The target is a DUF6950 family protein from Hoeflea.

Target sequence: MSAPVNRAATVSGIVRTARAETYVYGSNDCFFLGLKVIDALNGTSHVKTYSGAYRTLKGAQRALRKRGHTSIVTLYAGLLPQIPWGRARIGDLAVVDVDGVEHVGVHGGQAWMSITESGPVTWPLHMAKAAFKV

Starting minibinder sequence: QLYRLLSQLNSEQDKQIREQFEAFGPKEFLEMSEEERIRVVRQYIQSYRLSQAGAFEKLEEEGEEAAAVASEEEEELIRLYARALVALAESQ

Co-folded model of the target and the binder:
């Protein structure tokens, strides 16, 4: 008899795996981190939809525009309910703007957790420009 | 009077929290349980406190648990703040 996999354990495992792997645009980056969380919690296939869509930052921006979006915020608003960041809980997502570049973070309980080319990163919750319920 | 309680955060952080509260819609805040309101308010306050203390960076580097373990005094402040926001929402 095994305990059911819970939300916190699922989210923690996804973040830990992403942080242990090499950062690669278009497969192991902050955007795909967010898609993996959505897919795991909601049973969707967004990772597959975006697989192979880009290999660079410029490619990512171009892929976003090809889908009718200039921002990750509007893309996520089409997939998920938008919430104030204060209502977010483990597994919910944020878009954070750092030096003019949008990033995706995953709520880890006290902070947004993410990955960058330079390694693992956390951001204070109030840095979210938008938050989304998964 | 209620705004005095809100001023216990620094003014820039207060402004951001008030903007998030207004974006909530006061009805949604009133419809939460008291426990959920406290959770939301704790999250607002502790995010700024941890950021101000640099705890996010330290937690990551040292692996220390920089958990925002609130003192009893801080927990009472959080409860009071949540009740002040309820009073503000009801005045709308």
């Amino acid at each position: 008899m095994s305990a059911p996999v819970n939300r916190a354990a699922t989210v923690s495992g996804i973040v830990r795996t992403a942080r242990a792997e090499t950062y690669v645009y278009g497969s192991n980056d902050c955007f795909f981190l967010g898609l993996k969380v959505i897919d795991a919690l909601n049973g969707t296939s967004h990772v597959k939809t975006y697989s192979g869509a880009y290999r660079t930052l410029k490619g990512a921006q171009r892929a976003l525009r090809k889908r009718g979006h200039t921002s990750i915020v509007t893309l996520y608003a089409g997939l998920l309910p938008q919430i104030p960041w204060g209502r977010a809980r483990i597994g919910d997502l944020a878009v954070v703007d750092v030096d003019g570049v949008e990033h995706v973070g995953v709520h880890g309980g006290q902070a947004w957790m993410s990955i960058t080319e330079s390694g693992p990163v956390t951001w204070p919750l109030h840095m979210a420009k938008a938050a989304f319920k998964v | 009077q209620l705004y005095r309680l809100l001023s216990q955060l620094n003014s820039e952080q207060d402004k951001q929290i008030r903007e998030q509260f207004e974006a909530f819609g006061p009805k949604e805040f009133l419809e939460m349980s008291e426990e959920e309101r406290i959770r939301v308010v704790r999250q607002y306050i502790q995010s700024y406190r941890l950021s101000q203390a640099g705890a996010f960076e330290k937690l990551e580097e040292e692996g220390e648990e920089a958990a925002a373990v609130a003192s009893e005094e801080e927990e009472e402040l959080i409860r009071l703040y949540a009740r002040a926001l309820v009073a503000l929402a009801e005045s709308q």

Every structure and outcome described here comes from computation, and none rests on an experimental measurement.

The first step changes the binder from Q to H at position 20 and Y to S at position 48. Model output for the pair: impaired binding to the target. Originally, binder Q20 in helix 2 rests against target W85, while binder Y48 in helix 4 touches target W85 and H126. The variant cannot be placed reliably, so its contacts are unknown. Lost cover around the large tryptophan is a possible cause, and the starting design remains the baseline.

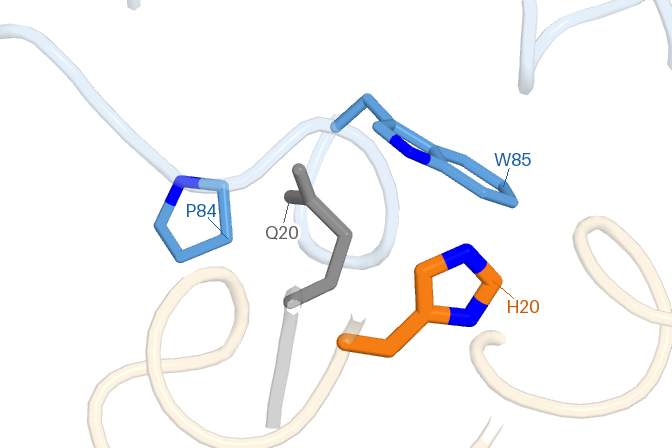
Q to H at binder position 20, overlaid on the earlier pose near target P84 and W85, with the old side chain gray, the new one orange and target residues blue. Each close-up shows one of several predicted models, with close polar atoms joined by dashes; the text goes by what most predictions agree on, which may be fewer bonds.

Once Q to F at position 16 and Q to R at position 46 are introduced, the design becomes a much tighter binder in the prediction. Neither glutamine has a lasting contact with the target. Binder F16, in helix 2, now lies against target H126, and binder R46, in helix 4, hydrogen bonds to target Q110. An aromatic ring suits a histidine's flat face, and arginine is a far-reaching donor, so either could contribute. Although binder Y48 loses its contacts with target W85 and H126, both substitutions enter the baseline.

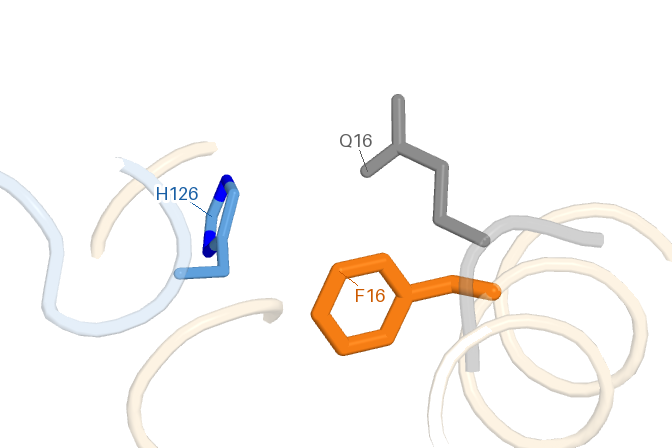
Q to F at binder position 16 beside target H126, with the old binder overlaid on the new pose.

Changing F to Y at position 56 and E to V at position 61 helps predicted binding. The ring at binder loop position 56 stays against target T122 and P124, trading A111 for W123. In helix 5, where binder E61 has no regular partner, valine settles against target V11, S12, V15 and G108, and neighboring binder E62 gains hydrogen bonds to target G108 and Q110. That largely nonpolar patch plausibly prefers valine to a charge. Both substitutions are carried forward.

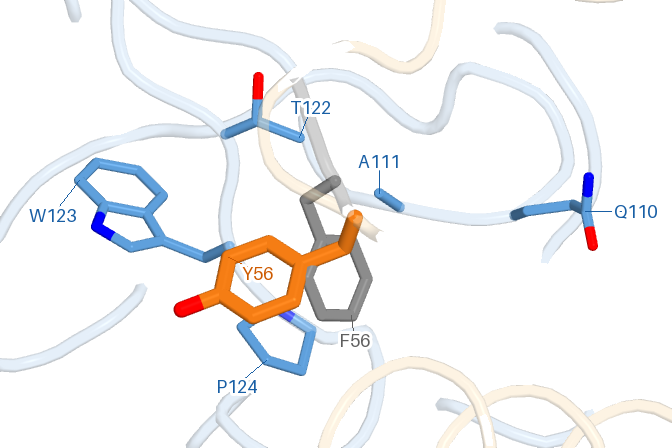
F to Y at binder position 56, with target Q110, A111, T122, W123 and P124.

Model output for Y to F at position 56 with Y to F at position 81: greatly impaired binding. Binder residue 56 shifts from target W123 back to A111, while residue 81, in helix 6, stays off the interface in both forms. Elsewhere, binder Q20 loses a hydrogen bond to target W85, amid other gains and losses. These modest shifts do not explain so large a drop, and the baseline keeps both tyrosines.

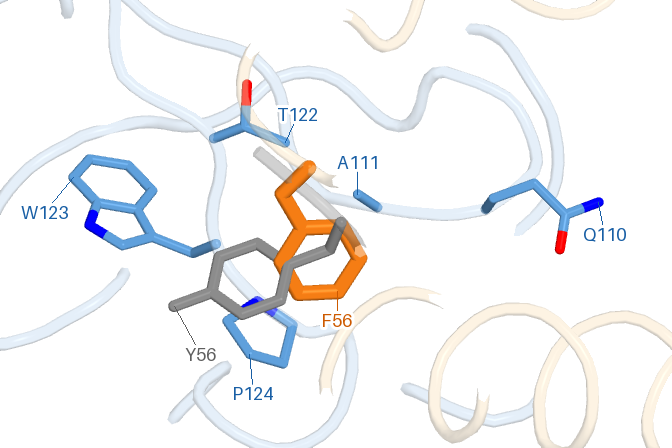
Y to F at binder position 56, with target Q110, A111, T122, W123 and P124.

With F to I at position 24 and S to D at position 47, the design is expected to bind far more weakly. In the baseline, binder F24 covers target P84 and R87. Binder S47 sits against target W85 and hydrogen bonds to the backbone of L125 and H126 and to the H126 side chain. No dependable pose emerges for the variant. Aspartate may be unable to replace a hydroxyl in this close polar fit, though the lost ring could matter too. Neither substitution is kept.

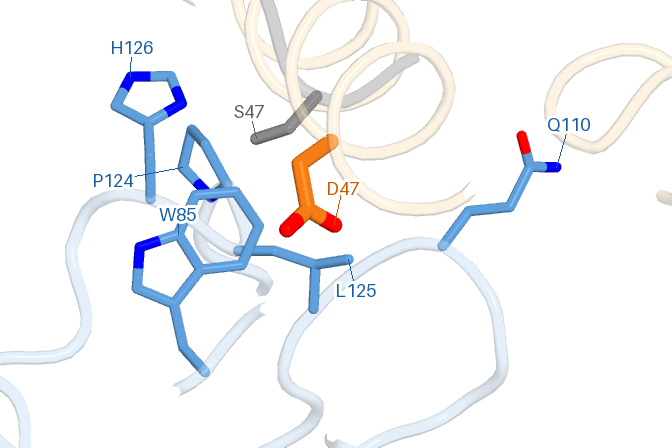
S to D at binder position 47, overlaid on the earlier pose with target W85, Q110, P124, L125 and H126.

The change of R to S at position 46 and S to M at position 51 hurts modelled binding severely. Binder S46 still hydrogen bonds to target Q110, as the arginine does, while binder residue 51 moves from target P124 to H126. Methionine may be too long for this spot on helix 4, but the contacts alone do not account for the size of the loss. The baseline stands.

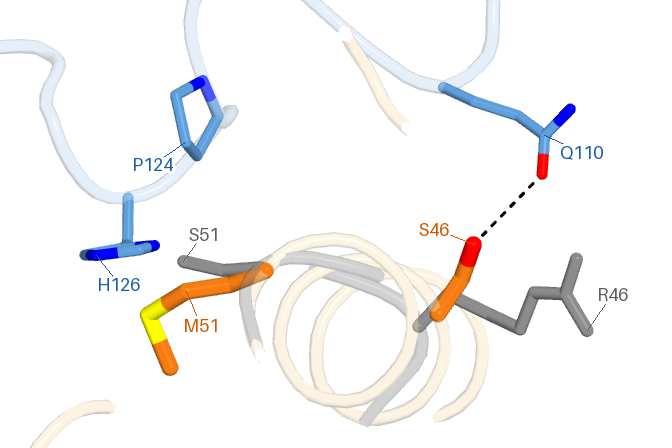
S to M at binder position 51 and R to S at position 46, with target Q110, P124 and H126.

Model output for M to L at position 32 and Q to N at position 43: improved binding. Binder loop residue 32 leans on target R87 in both forms. In helix 4, binder N43 preserves the glutamine's hydrogen bonds to target H107 and the backbone of G86 and A88, and adds close contact with W85, G86 and L125. Binder R46 gains a bond to the backbone of target G109, while binder R39 loses its backbone partners. The shorter amide may let the helix sit more snugly. The pair joins the baseline.

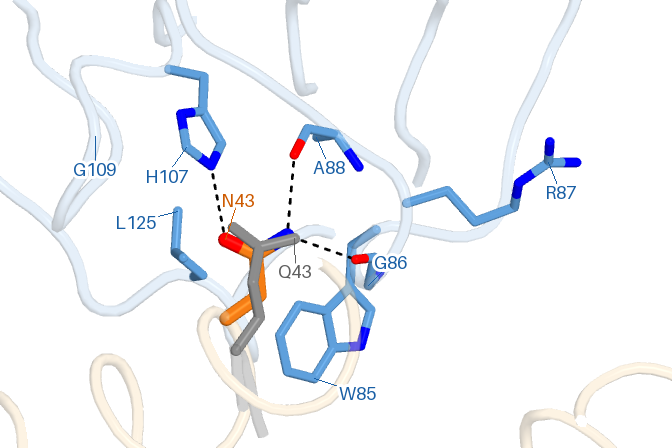
Q to N at binder position 43, with target W85, G86, R87, A88, H107, G109 and L125.

Introducing L to M at position 32 and E to K at position 62 gives a weaker predicted binder. Binder M32 still touches target R87. Binder K62 retains the backbone hydrogen bond to target G108, which needs no particular side chain, but gives up the glutamate's contacts with G109 and Q110. Binder N43 also slips away from target W85. Either the reversed charge or the restored methionine could be responsible, and both are discarded.

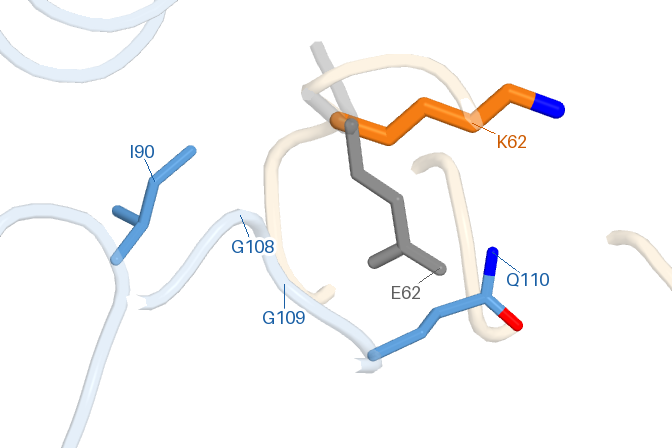
E to K at binder position 62, with target I90, G108, G109 and Q110.

Substituting V to Y at position 40 and V to T at position 61 sharply hurts computed binding. In the baseline, binder V40 lies against target G86 and R87, and binder V61 against target V11, S12, V15 and G108. The variant's placement is too uncertain to read. Tyrosine may crowd the target loop, while threonine brings a hydroxyl to a mostly nonpolar patch. Both valines stay.

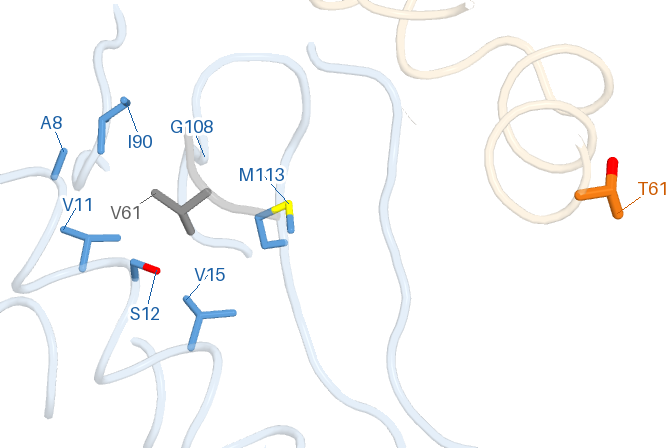
V to T at binder position 61, overlaid on the earlier pose with target A8, V11, S12, V15, I90, G108 and M113.

Model output for R to L at position 42 and E to I at position 64: improved binding. Binder residue 42 has no consistent target partner before or after. Binder E64 meets only target N6, whereas I64 nestles among target A8, S12, V15, I90, G108 and M113. Helix 5 rearranges its contacts: binder V61 leaves target V11 and G108, reaching R16 and bonding through its backbone to S12, and binder E62 forms a salt bridge with target R16. Filling this hydrophobic pocket is the likeliest source of the gain, though it is not isolated. Both substitutions pass into the baseline.

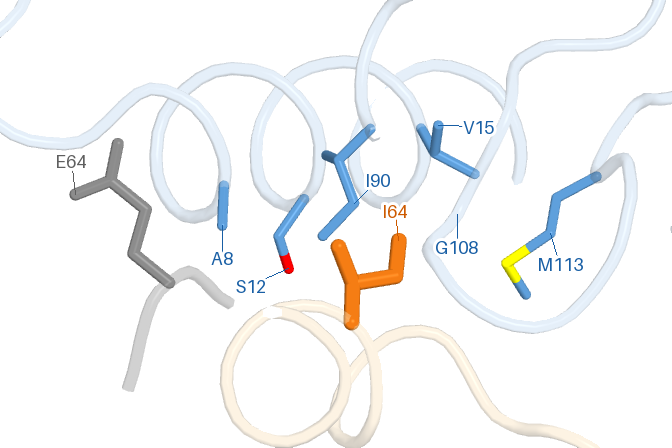
E to I at binder position 64 among target A8, S12, V15, I90, G108 and M113, with the old binder overlaid on the new pose.

Once Y to L at position 56 and A to S at position 68 are introduced, the design is predicted to be neither a tighter nor a weaker binder. Binder L56 holds on to target T122 and P124 but loses W123 and the backbone bond to T122. Binder residue 68 only grazes target A8 and I90 either way. An aromatic ring at position 56 therefore seems dispensable in this setting. The baseline is unchanged.

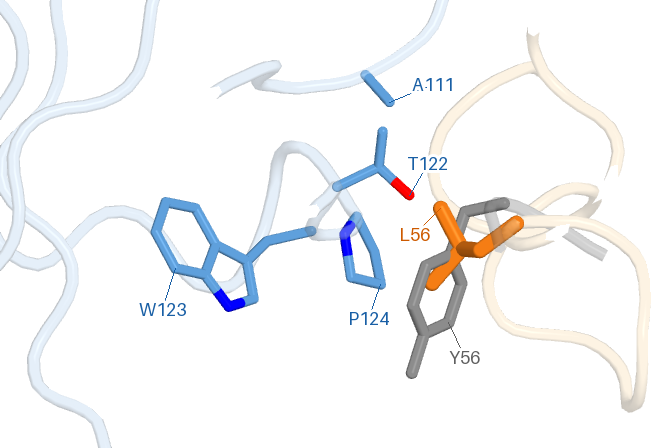
Y to L at binder position 56, with target A111, T122, W123 and P124.

The change of E to Q at position 36 and S to K at position 47 hurts predicted binding heavily. It removes the charge behind binder E36's salt bridge with target R87, along with the serine that bonds to target L125 and H126. The model finds no trustworthy arrangement. As with aspartate, a larger, charged residue may not fit at binder position 47, although each was tried alongside another substitution. Neither is retained.

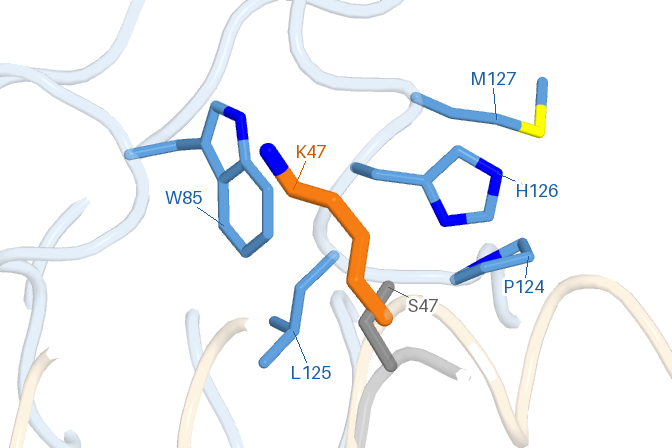
S to K at binder position 47, overlaid on the earlier pose with target W85, P124, L125, H126 and M127.

Model output for R to A at position 46 and E to G at position 65: impaired binding. Binder A46 still touches target Q110 but cannot hydrogen bond to the backbone of G109. Binder G65 gains a backbone bond to target G108 yet loses the glutamate's contact with A8 and A9. Glycine also tends to destabilize helices and could loosen helix 5. The baseline holds.

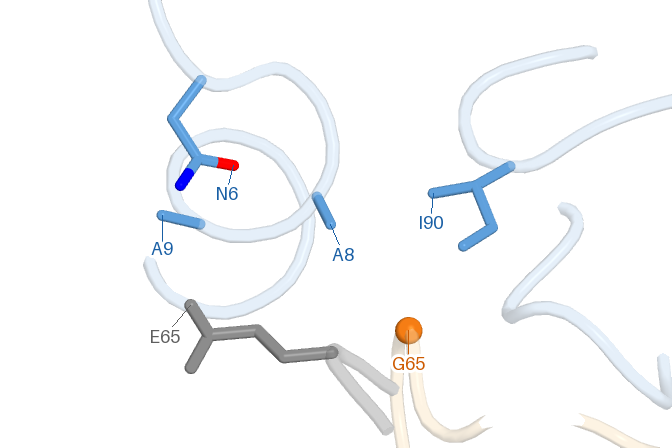
E to G at binder position 65, with target N6, A8, A9 and I90.

With R to Q at position 46 and E to S at position 62, the design becomes a weaker binder in the model. Binder Q46 remains against target Q110 without the bond to G109, and binder S62 merely brushes target R16, where glutamate forms a salt bridge. Both shorter, neutral side chains give up a polar link, which probably explains the decline. Both are dropped.

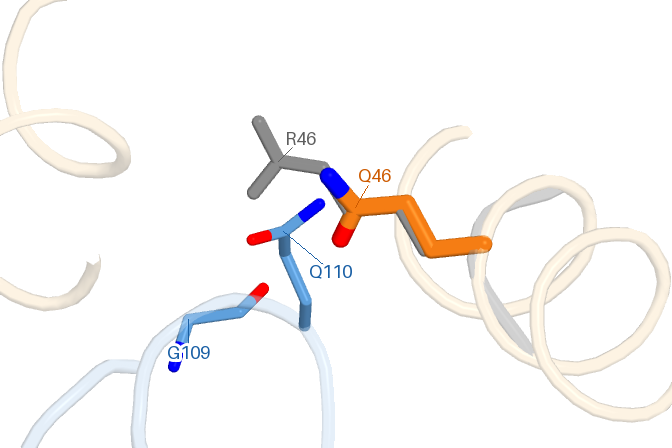
R to Q at binder position 46, with target G109 and Q110.

Changing F to M at position 16 and I to V at position 64 hurts expected binding. Binder M16 does not maintain the ring's contact with target H126. Binder V64 stays near target A8, S12, I90 and G108 but no longer reaches V15 or M113. Being a carbon short of isoleucine, valine seems to underfill the pocket. The baseline keeps F16 and I64.

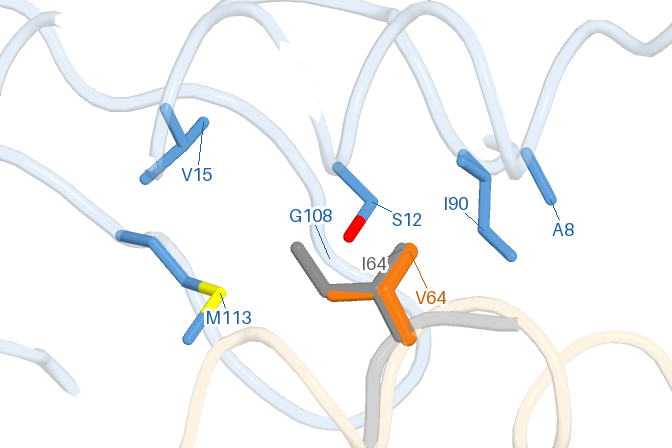
I to V at binder position 64, with target A8, S12, V15, I90, G108 and M113.

Model output for L to K at position 32 and I to T at position 64: strongly impaired binding, with no reliable placement of the variant. Lysine would put a positive charge where binder L32 meets the positive target R87. Threonine would put a smaller, polar group in the pocket that binder I64 fills. Either mismatch could contribute, and neither substitution is adopted.

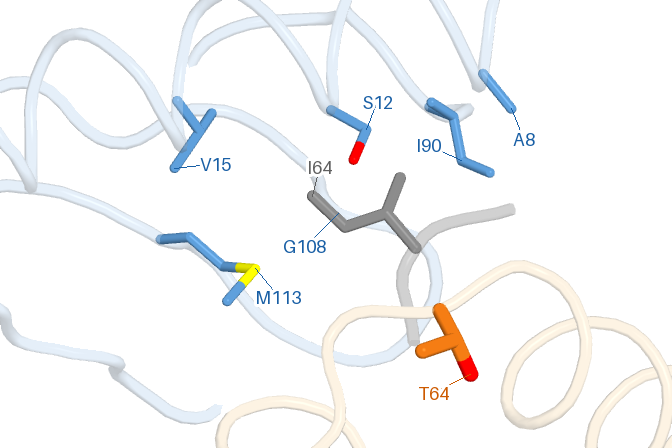
I to T at binder position 64, overlaid on the earlier pose with target A8, S12, V15, I90, G108 and M113.

Once L to F at position 32 and V to S at position 40 are introduced, predicted binding is much weaker. Binder F32 still meets target R87, but binder F24 loses that contact. Binder S40 exchanges valine's nonpolar contact with target G86 and R87 for a hydrogen bond to the G86 backbone. The new bond apparently fails to offset the disturbed cover around the arginine. The baseline is left as it is.

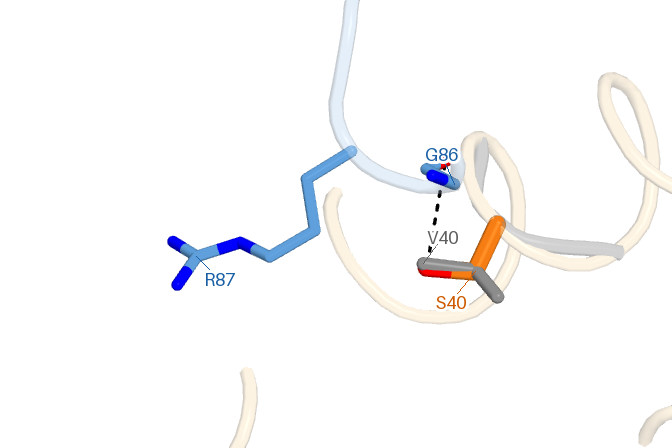
V to S at binder position 40, with target G86 and R87.

The change of I to L at position 64 and E to L at position 65 hurts computed binding. Binder L65 touches target A8 and A9, just as glutamate does. Binder L64 keeps target S12, G108 and M113 but loses A8, V15 and I90. Leucine matches isoleucine in size and branches differently, suggesting that shape matters here as well as hydrophobicity. The pair is set aside.

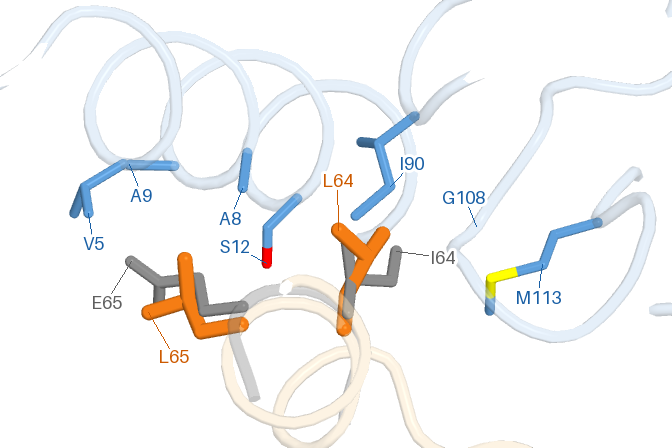
I to L at binder position 64 and E to L at position 65, with target V5, A8, A9, S12, I90, G108 and M113.

Model output for L to S at position 59 and I to E at position 64: impaired binding. Binder loop residue 59 trades contact with target Q110 for a backbone bond to R19. Binder E64 hydrogen bonds to target S12 and touches M113 but vacates the rest of the pocket, and binder V61 loses target R16 and its bond to S12. A carboxylate seems poorly suited to these nonpolar walls. The baseline is retained.

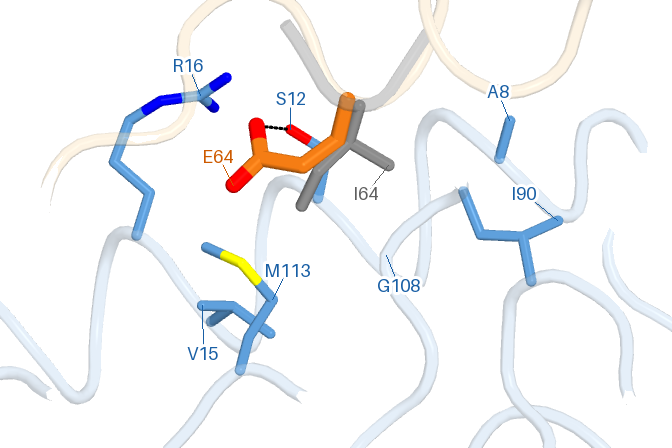
I to E at binder position 64, with target A8, S12, V15, R16, I90, G108 and M113.

The best design overall comes from the tenth step, and its confidently modelled complex is predicted to bind far better than the starting one. It carries the substitutions that give F16, L32, L42, N43, R46, Y56, V61 and I64.

Final sequence: QLYRLLSQLNSEQDKFIREQFEAFGPKEFLELSEEERIRVVLNYIRSYRLSQAGAYEKLEVEGIEAAAVASEEEEELIRLYARALVALAESQ

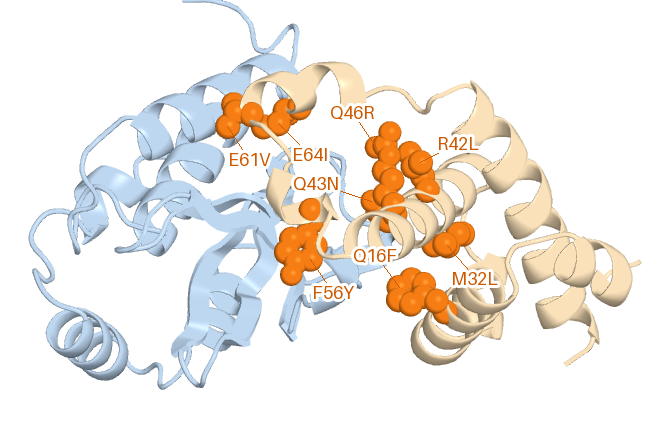
The whole final complex, with the target pale blue, the binder pale orange and side chains that differ from the start as orange spheres.

The predictions favor a binder that engages several neighboring patches, though paired substitutions leave each individual preference an inference. Along helix 4, they favor a short amide at binder position 43 for target G86, A88 and H107, arginine at 46 for target G109 and Q110, and serine at 47 for target L125 and H126. Around target R87, they favor nonpolar cover from binder F24, L32 and V40, with a salt bridge from binder E36. An aromatic ring at binder position 16 suits target H126, while position 56 appears to accept tyrosine or leucine against target T122 and P124.

On helix 5, the predictions favor valine at binder position 61 against target V15, glutamate at 62 opposite target R16, and isoleucine at 64 in the pocket lined by target A8, V15, I90 and M113. They argue against charges at binder position 47, lysine or phenylalanine at 32, bulky or polar residues at 40, methionine at 51, shorter side chains at 46, and smaller, polar or differently branched replacements for isoleucine at 64.